The target was a transposase, with this sequence: MQCTTVTNEVYGPYNAQLGRRAADGNIWLGRTLVFRIIDDRVYSMHEQYLGRLKYGMAMTDRGELIFVVR

The starting design was an 89-residue minibinder: MSEEERRAFEEKVRAYEEKERFVERVERAVRSGEVPREFVEEPLRAVKKLAEGVRKAIEARDLRALKRALSIYRIIFASVRQRYEEATQ

In silico complex, binder last:
Amino acid sequence: MQCTTVTNEVYGPYNAQLGRRAADGNIWLGRTLVFRIIDDRVYSMHEQYLGRLKYGMAMTDRGELIFVVR
Amino acid sequence: MSEEERRAFEEKVRAYEEKERFVERVERAVRSGEVPREFVEEPLRAVKKLAEGVRKAIEARDLRALKRALSIYRIIFASVRQRYEEATQ
Repeated sequence: MQCTTVTNEVYGPYNAQLGRRAADGNIWLGRTLVFRIIDDRVYSMHEQYLGRLKYGMAMTDRGELIFVVR
Repeated sequence: MSEEERRAFEEKVRAYEEKERFVERVERAVRSGEVPREFVEEPLRAVKKLAEGVRKAIEARDLRALKRALSIYRIIFASVRQRYEEATQ
């Protein structure tokens, strides 16, 4: 029985569900692209660099949480 | 909090309140049937949850927390606005 399930669900601060990581590596909230991931770099839908994704955790260069992937 | 920090905090609160008024307008449009619920449901649900965090940072008068909460809130808010504009064009 699964005690931990990898779901690719994406949660932001305050446990806000921000979508799911798709097979293309990007993060979609329904049909809306909300984050693009290129290598380890995280971008907004408007191509603004936001930070880096490492070990399932995306943070700004200042160490501020953007989201986690579960 | 320095005076510079206080001004920044108040400016961010005003910007948040302005966006929340838009979110409320979108919610009214959905309730009235002017905008199909499925068009905005996912980003609207997400932005409402993120708003809880923004309000907590405001109540705590914590500029760093407010900056962090708003950075993600603004991204999802843009999705709400985009979907609303598509639905009303």

Every structure, gain, loss and tie described here came from computation, not measurement.

The first mutant combined Ala46→Ser, Ala65→Leu and Ile72→Val, and it underperformed the starting design in silico. On binder helix 3, Ile72 had rested against target Pro13 and Ile66, while Ala65 had grazed target Tyr14. Ala46, on helix 2, had just reached target Ala16, Gln17 and Leu29. The mutant could not be placed reliably on the target. Shortening Ile72 may have loosened a hydrophobic contact, but no single replacement could be blamed.

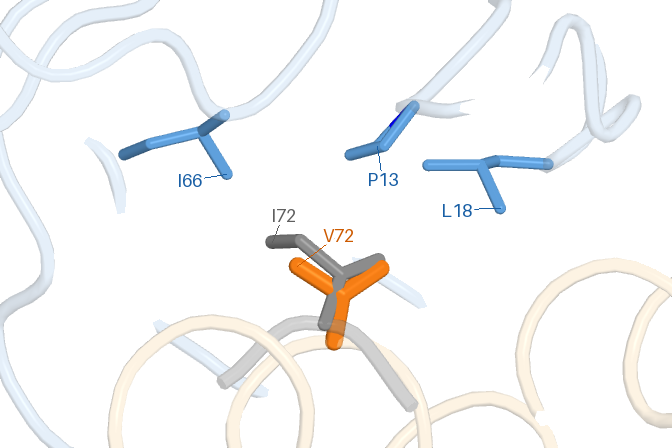
Ile72→Val beside target Pro13, Leu18 and Ile66, with the old side chain in gray, the new one in orange and target residues in blue. The close-ups each come from a single predicted structure, whose polar contacts are dashed; the text goes by what most predictions agree on, which may be fewer bonds.

Glu42→Tyr, on helix 2, was predicted to destabilize the complex. The glutamate had lain against target Leu29 and Gly30, where a strand gives way to a loop. No dependable binding arrangement emerged with tyrosine, so either the bulky ring or the lost negative charge could have been responsible.

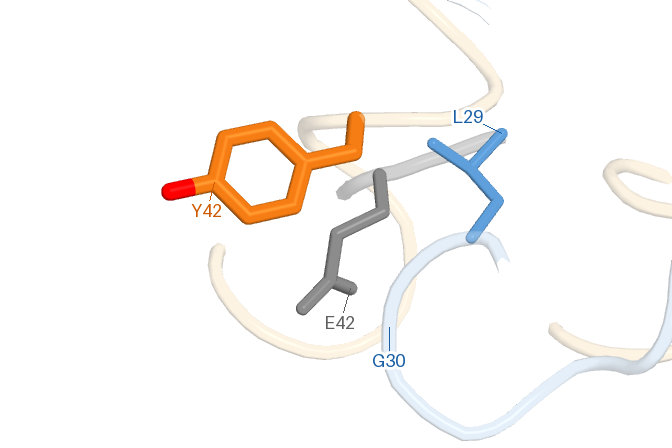
Glu42→Tyr near target Leu29 and Gly30.

With Gly53→Arg, the design was expected to be a much weaker binder. Gly53, on helix 2, had only brushed target Tyr14, and the mutant's position on the target was uncertain. Having no side chain, glycine lets a helix approach another surface closely, and a long arginine probably found no room.

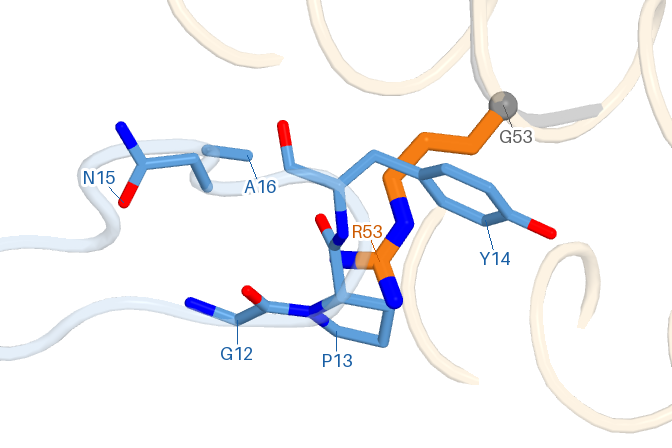
Gly53→Arg laid onto the earlier design's pose, with target residues Gly12 through Ala16.

Gly53→Ser also underperformed in silico, though less severely. The light touch on target Tyr14 again gave way to an uncertain placement. That even serine carried a penalty, and arginine a larger one, suggested that space here was tight.

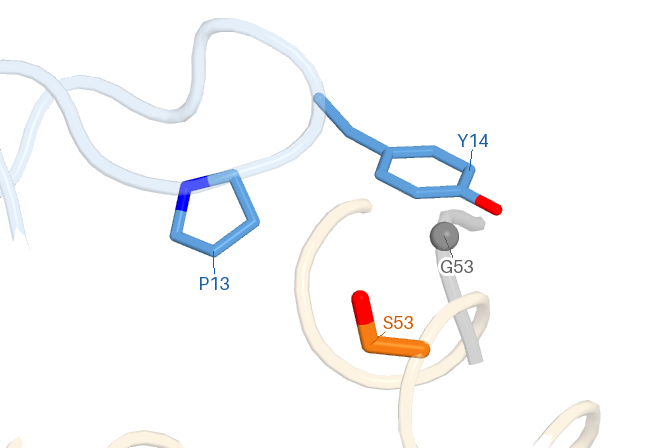
Gly53→Ser next to target Pro13 and Tyr14.

Together, Glu42→Tyr, Lys49→Val and Ala78→Gln were predicted to destabilize the complex greatly. On helix 2, Glu42 had met target Leu29 and Gly30, and Lys49 had met target Ala16. On helix 3, Ala78 had skimmed target His46. The new contacts could not be trusted. Since Glu42→Tyr alone had cost less, one or both of its companions probably added to the loss.

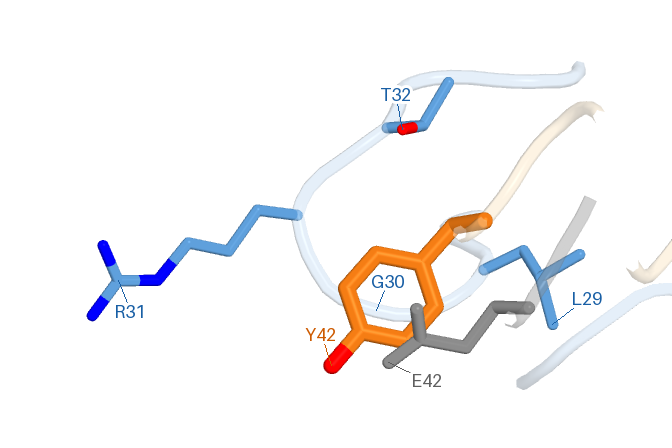
Glu42→Tyr with target Leu29, Gly30, Arg31 and Thr32.

Glu42→Asp left predicted stability about the same, and the starting design remained the current lead. The shorter side chain still leaned on target Leu29 but no longer on Gly30. Set beside the tyrosine result, this suggested that a modest, acidic side chain suited the position and that its exact reach mattered little.

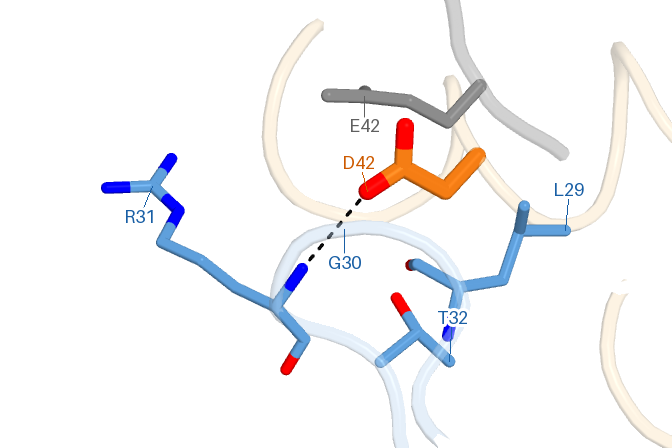
Glu42→Asp alongside target residues Leu29 through Thr32.

A far weaker binder was expected from Ala46→Arg. The alanine's methyl group had made only glancing contact with target Ala16, Gln17 and Leu29, and the mutant had no well-defined bound position. As at Gly53, sparse contact apparently marked a close approach of helix 2 to the target, with too little space for arginine.

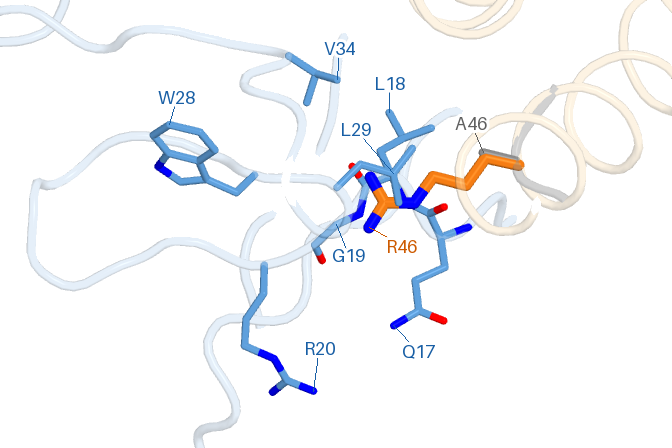
Ala46→Arg superimposed on the earlier design's pose, near target residues including Gln17, Leu18, Arg20 and Leu29.

Leu50→Phe underperformed by a wide margin in silico. This helix 2 leucine had nestled against target Ala16 and Leu18, whereas phenylalanine gave no credible arrangement. Both side chains are hydrophobic, so the likely difficulty was fitting a larger, rigid ring against the target strand.

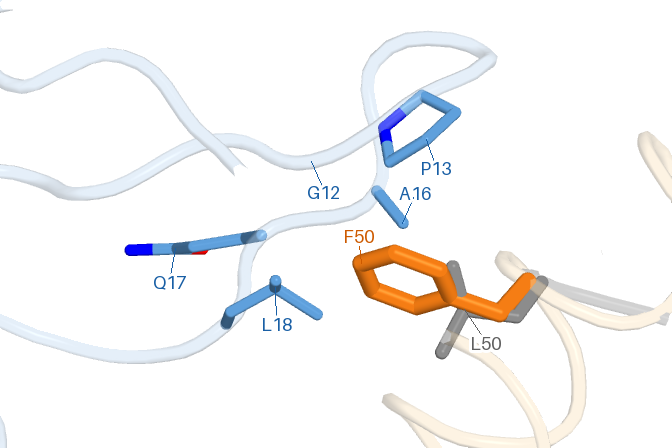
Binder Leu50→Phe laid onto the earlier design's pose, near target residues including Pro13, Ala16 and Leu18.

Ser79→Val, on helix 3, was predicted to stabilize the complex greatly, and this mutant became the current lead. Serine had hardly reached target Thr32, Val34 and Met45, but valine settled against Thr32. Its branched, nonpolar side chain plausibly suited this largely hydrophobic patch better than a small hydroxyl did.

Contacts shifted elsewhere too. Binder Arg68 gained a salt bridge with target Glu64, and binder Arg83 a hydrogen bond to the backbone of target Leu29. Less favorably, binder Arg64 came near the similarly charged target Arg62, and binder Ile75 lost contact with target Leu50. The benefit may therefore have involved a reseating of the helix.

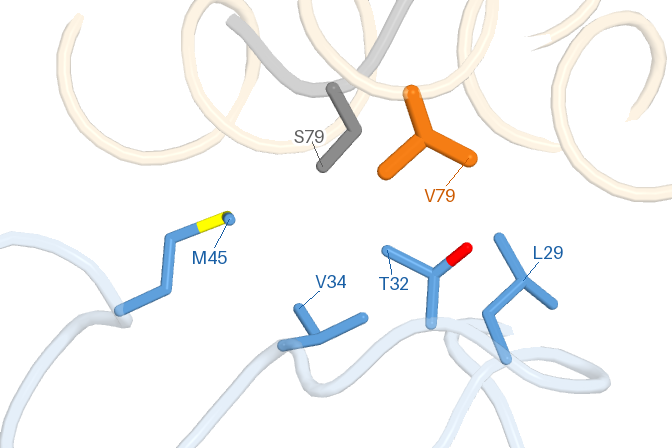
Ser79→Val among target Leu29, Thr32, Val34 and Met45.

Made on the Val79 design, Lys49→Glu was expected to give a much weaker binder. Glutamate kept the contact with target Ala16 and added a hydrogen bond to the backbone of target Gln17. Meanwhile, the recent shifts reversed: binder Ile75 regained target Leu50 and binder Arg64 left target Arg62, but the binder's Arg68 salt bridge and Arg83 backbone hydrogen bond disappeared. Those distant losses may have outweighed the new local bond.

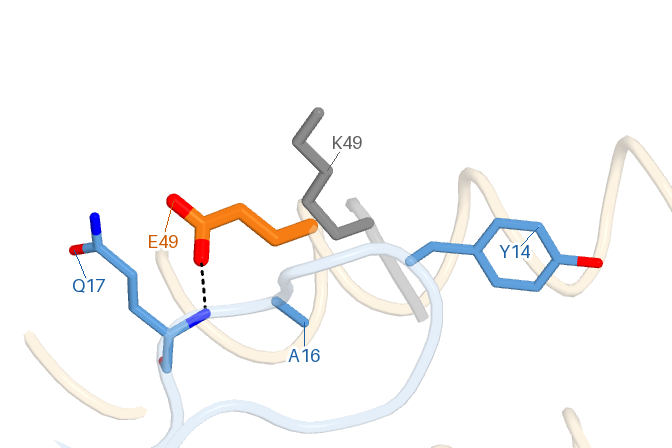
Lys49→Glu beside target Tyr14, Ala16 and Gln17.

The Lys56→Arg mutant performed on a par with the current lead in silico and was not kept. Both side chains lay against target Tyr14 from helix 2. Each is long and positively charged, so they presumably offered the aromatic ring much the same surface.

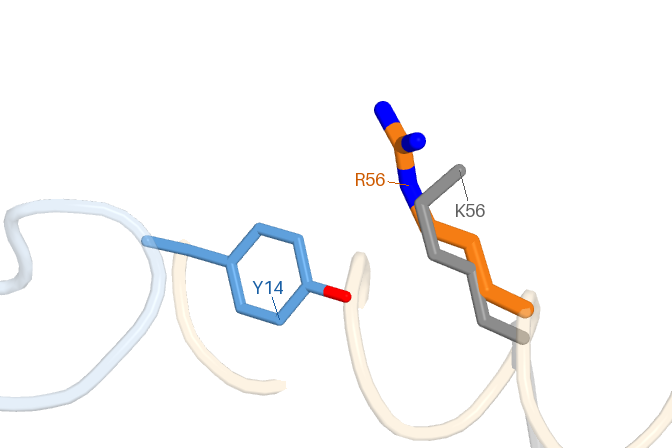
Lys56→Arg next to target Tyr14.

Destabilization was predicted for Lys49→Phe. The ring rested on target Ala16, as lysine had, and gained no other partner. The contacts did not explain the decline.

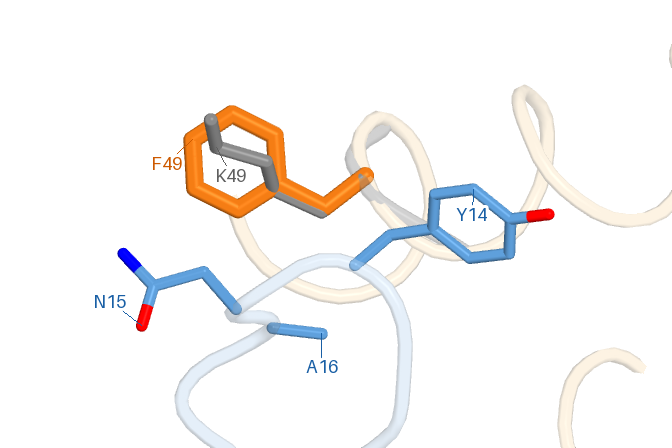
Lys49→Phe with target Tyr14, Asn15 and Ala16.

Arg83→Asp, on helix 3, outperformed the current lead in silico and was carried forward with Val79. Arginine had donated a hydrogen bond to the backbone of target Leu29, but it had also held a positive charge close to target Arg31. Aspartate instead formed a hydrogen bond with target Thr32, and binder Glu42 gained one to the backbone of target Gly30. Relief of charge repulsion was a likely contributor, although no salt bridge with Arg31 appeared.

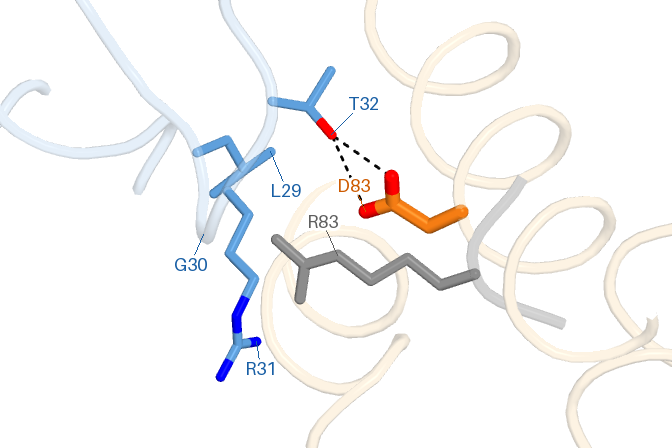
Arg83→Asp near target Leu29, Gly30, Arg31 and Thr32.

On this new background, Lys49→Val was expected to bind about equally well, and lysine stayed. Both residues contacted target Tyr14 and Ala16. The positive charge thus seemed dispensable, at least in this design. Given the earlier glutamate and phenylalanine results, the position appeared to accept a compact aliphatic group more readily than an acid or a ring.

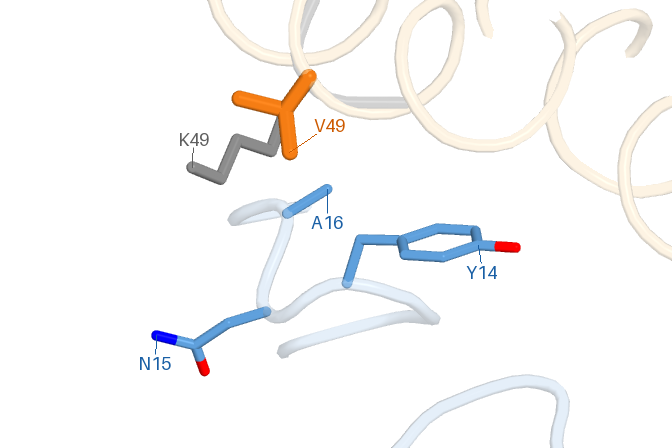
Lys49→Val alongside target Tyr14, Asn15 and Ala16.

Leu70→Phe made no appreciable difference in silico and was set aside. Neither residue at this helix 3 position had a lasting contact with the target, which probably explained why the ring was tolerated. Binder Val79 picked up a contact with target Val34, without any clear benefit.

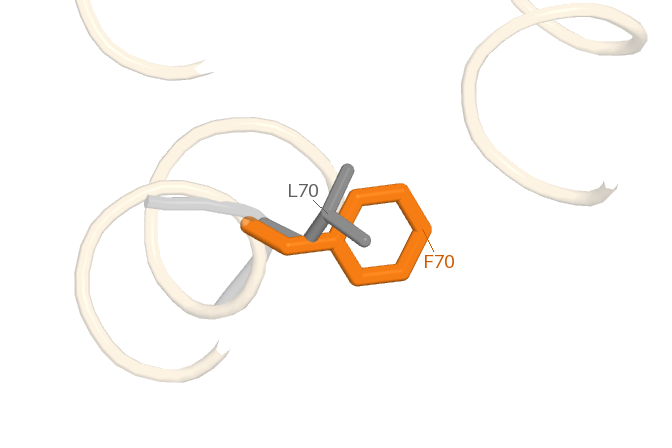
Leu70→Phe, with no target residue close enough to be drawn.

The combination of Lys49→Ile, Leu50→Tyr and Ala69→Leu was predicted to destabilize the complex severely. Binder Lys49 had lain against target Tyr14 and Ala16, binder Leu50 against Ala16, and Ala69 of helix 3 had faintly touched Tyr14. The mutant could not be positioned with confidence. Tyrosine was a natural suspect, because phenylalanine at the same position had also fared poorly, but its effect was not isolated.

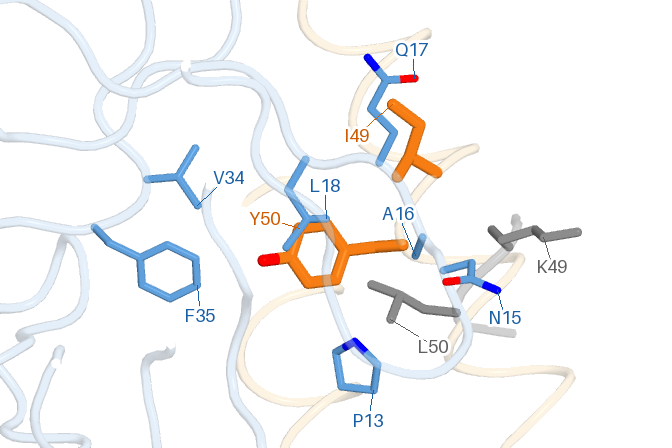
Binder Leu50→Tyr and Lys49→Ile near target residues including Pro13, Ala16, Leu18 and Phe35.

A mutant carrying Phe39→Asp, Lys49→Val and Ser71→Met was expected to be a stronger binder, and all three replacements were kept. Neither Phe39 on helix 2 nor Ser71 on helix 3 had engaged the target consistently. Met71 now reached target Thr60 with its longer, nonpolar side chain, and Asp39 brought a negative charge into marginal contact with target Arg31. Val49 preserved the contacts with target Tyr14 and Ala16. Because Lys49→Val alone had been neutral, the gain probably depended on one or both of the other replacements, whose shares could not be separated.

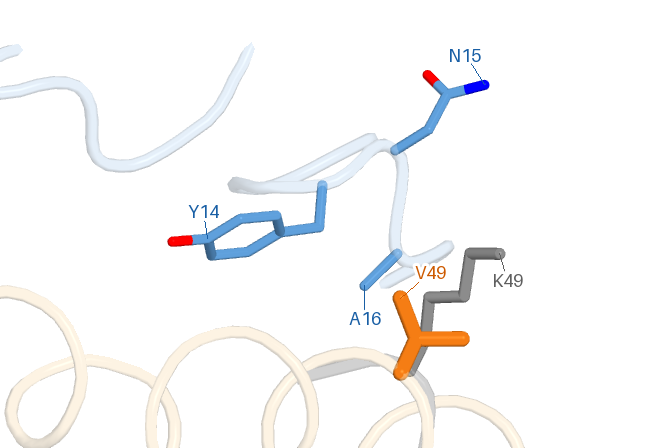
Lys49→Val beside target Tyr14, Asn15 and Ala16.

The best design overall carried Phe39→Asp, Lys49→Val, Ser71→Met, Ser79→Val and Arg83→Asp. It far outperformed the starting design in silico, and its interface was predicted with confidence. Its sequence was: MSEEERRAFEEKVRAYEEKERFVERVERAVRSGEVPREDVEEPLRAVKVLAEGVRKAIEARDLRALKRALMIYRIIFAVVRQDYEEATQ

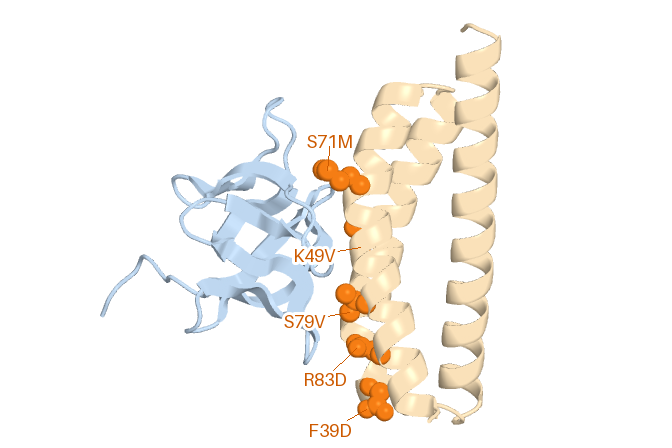
The whole final complex, with the target in pale blue, the binder in pale orange and the side chains that differ from the start as orange spheres.

Against this target, the predictions favored two helices presenting a mostly aliphatic face. On binder helix 3, Ile72 met target Pro13 and Ile66, Ile75 met target Phe35 and Leu50, and Ile76 met target Leu18 and Leu29. Binder Val79 covered target Thr32 and Val34, and choosing this small hydrophobic residue over serine gave the largest predicted gain. Binder Met71 and Arg68 extended the face to target Thr60 and Glu64, respectively. On helix 2, Pro43 rested on target Leu29, Leu50 on target Pro13 and Ala16, and Val49 on target Tyr14 and Ala16, where lysine had served about as well.

Around the target's Gly30–Arg31 loop, the predictions favored acidic side chains. Binder Asp83 formed a hydrogen bond with target Thr32, while binder Glu42 touched target Leu29, bonded to the backbone of Gly30 and made a salt bridge with target Arg20. Binder Asp39 fitted this pattern but, like Met71, was never tried alone.

The predictions also favored keeping binder Ala46 and Gly53 small, and retaining leucine at binder position 50. They argued against aromatic rings at binder positions 42, 49 and 50, glutamate at 49, and a positive charge at 83 beside target Arg31.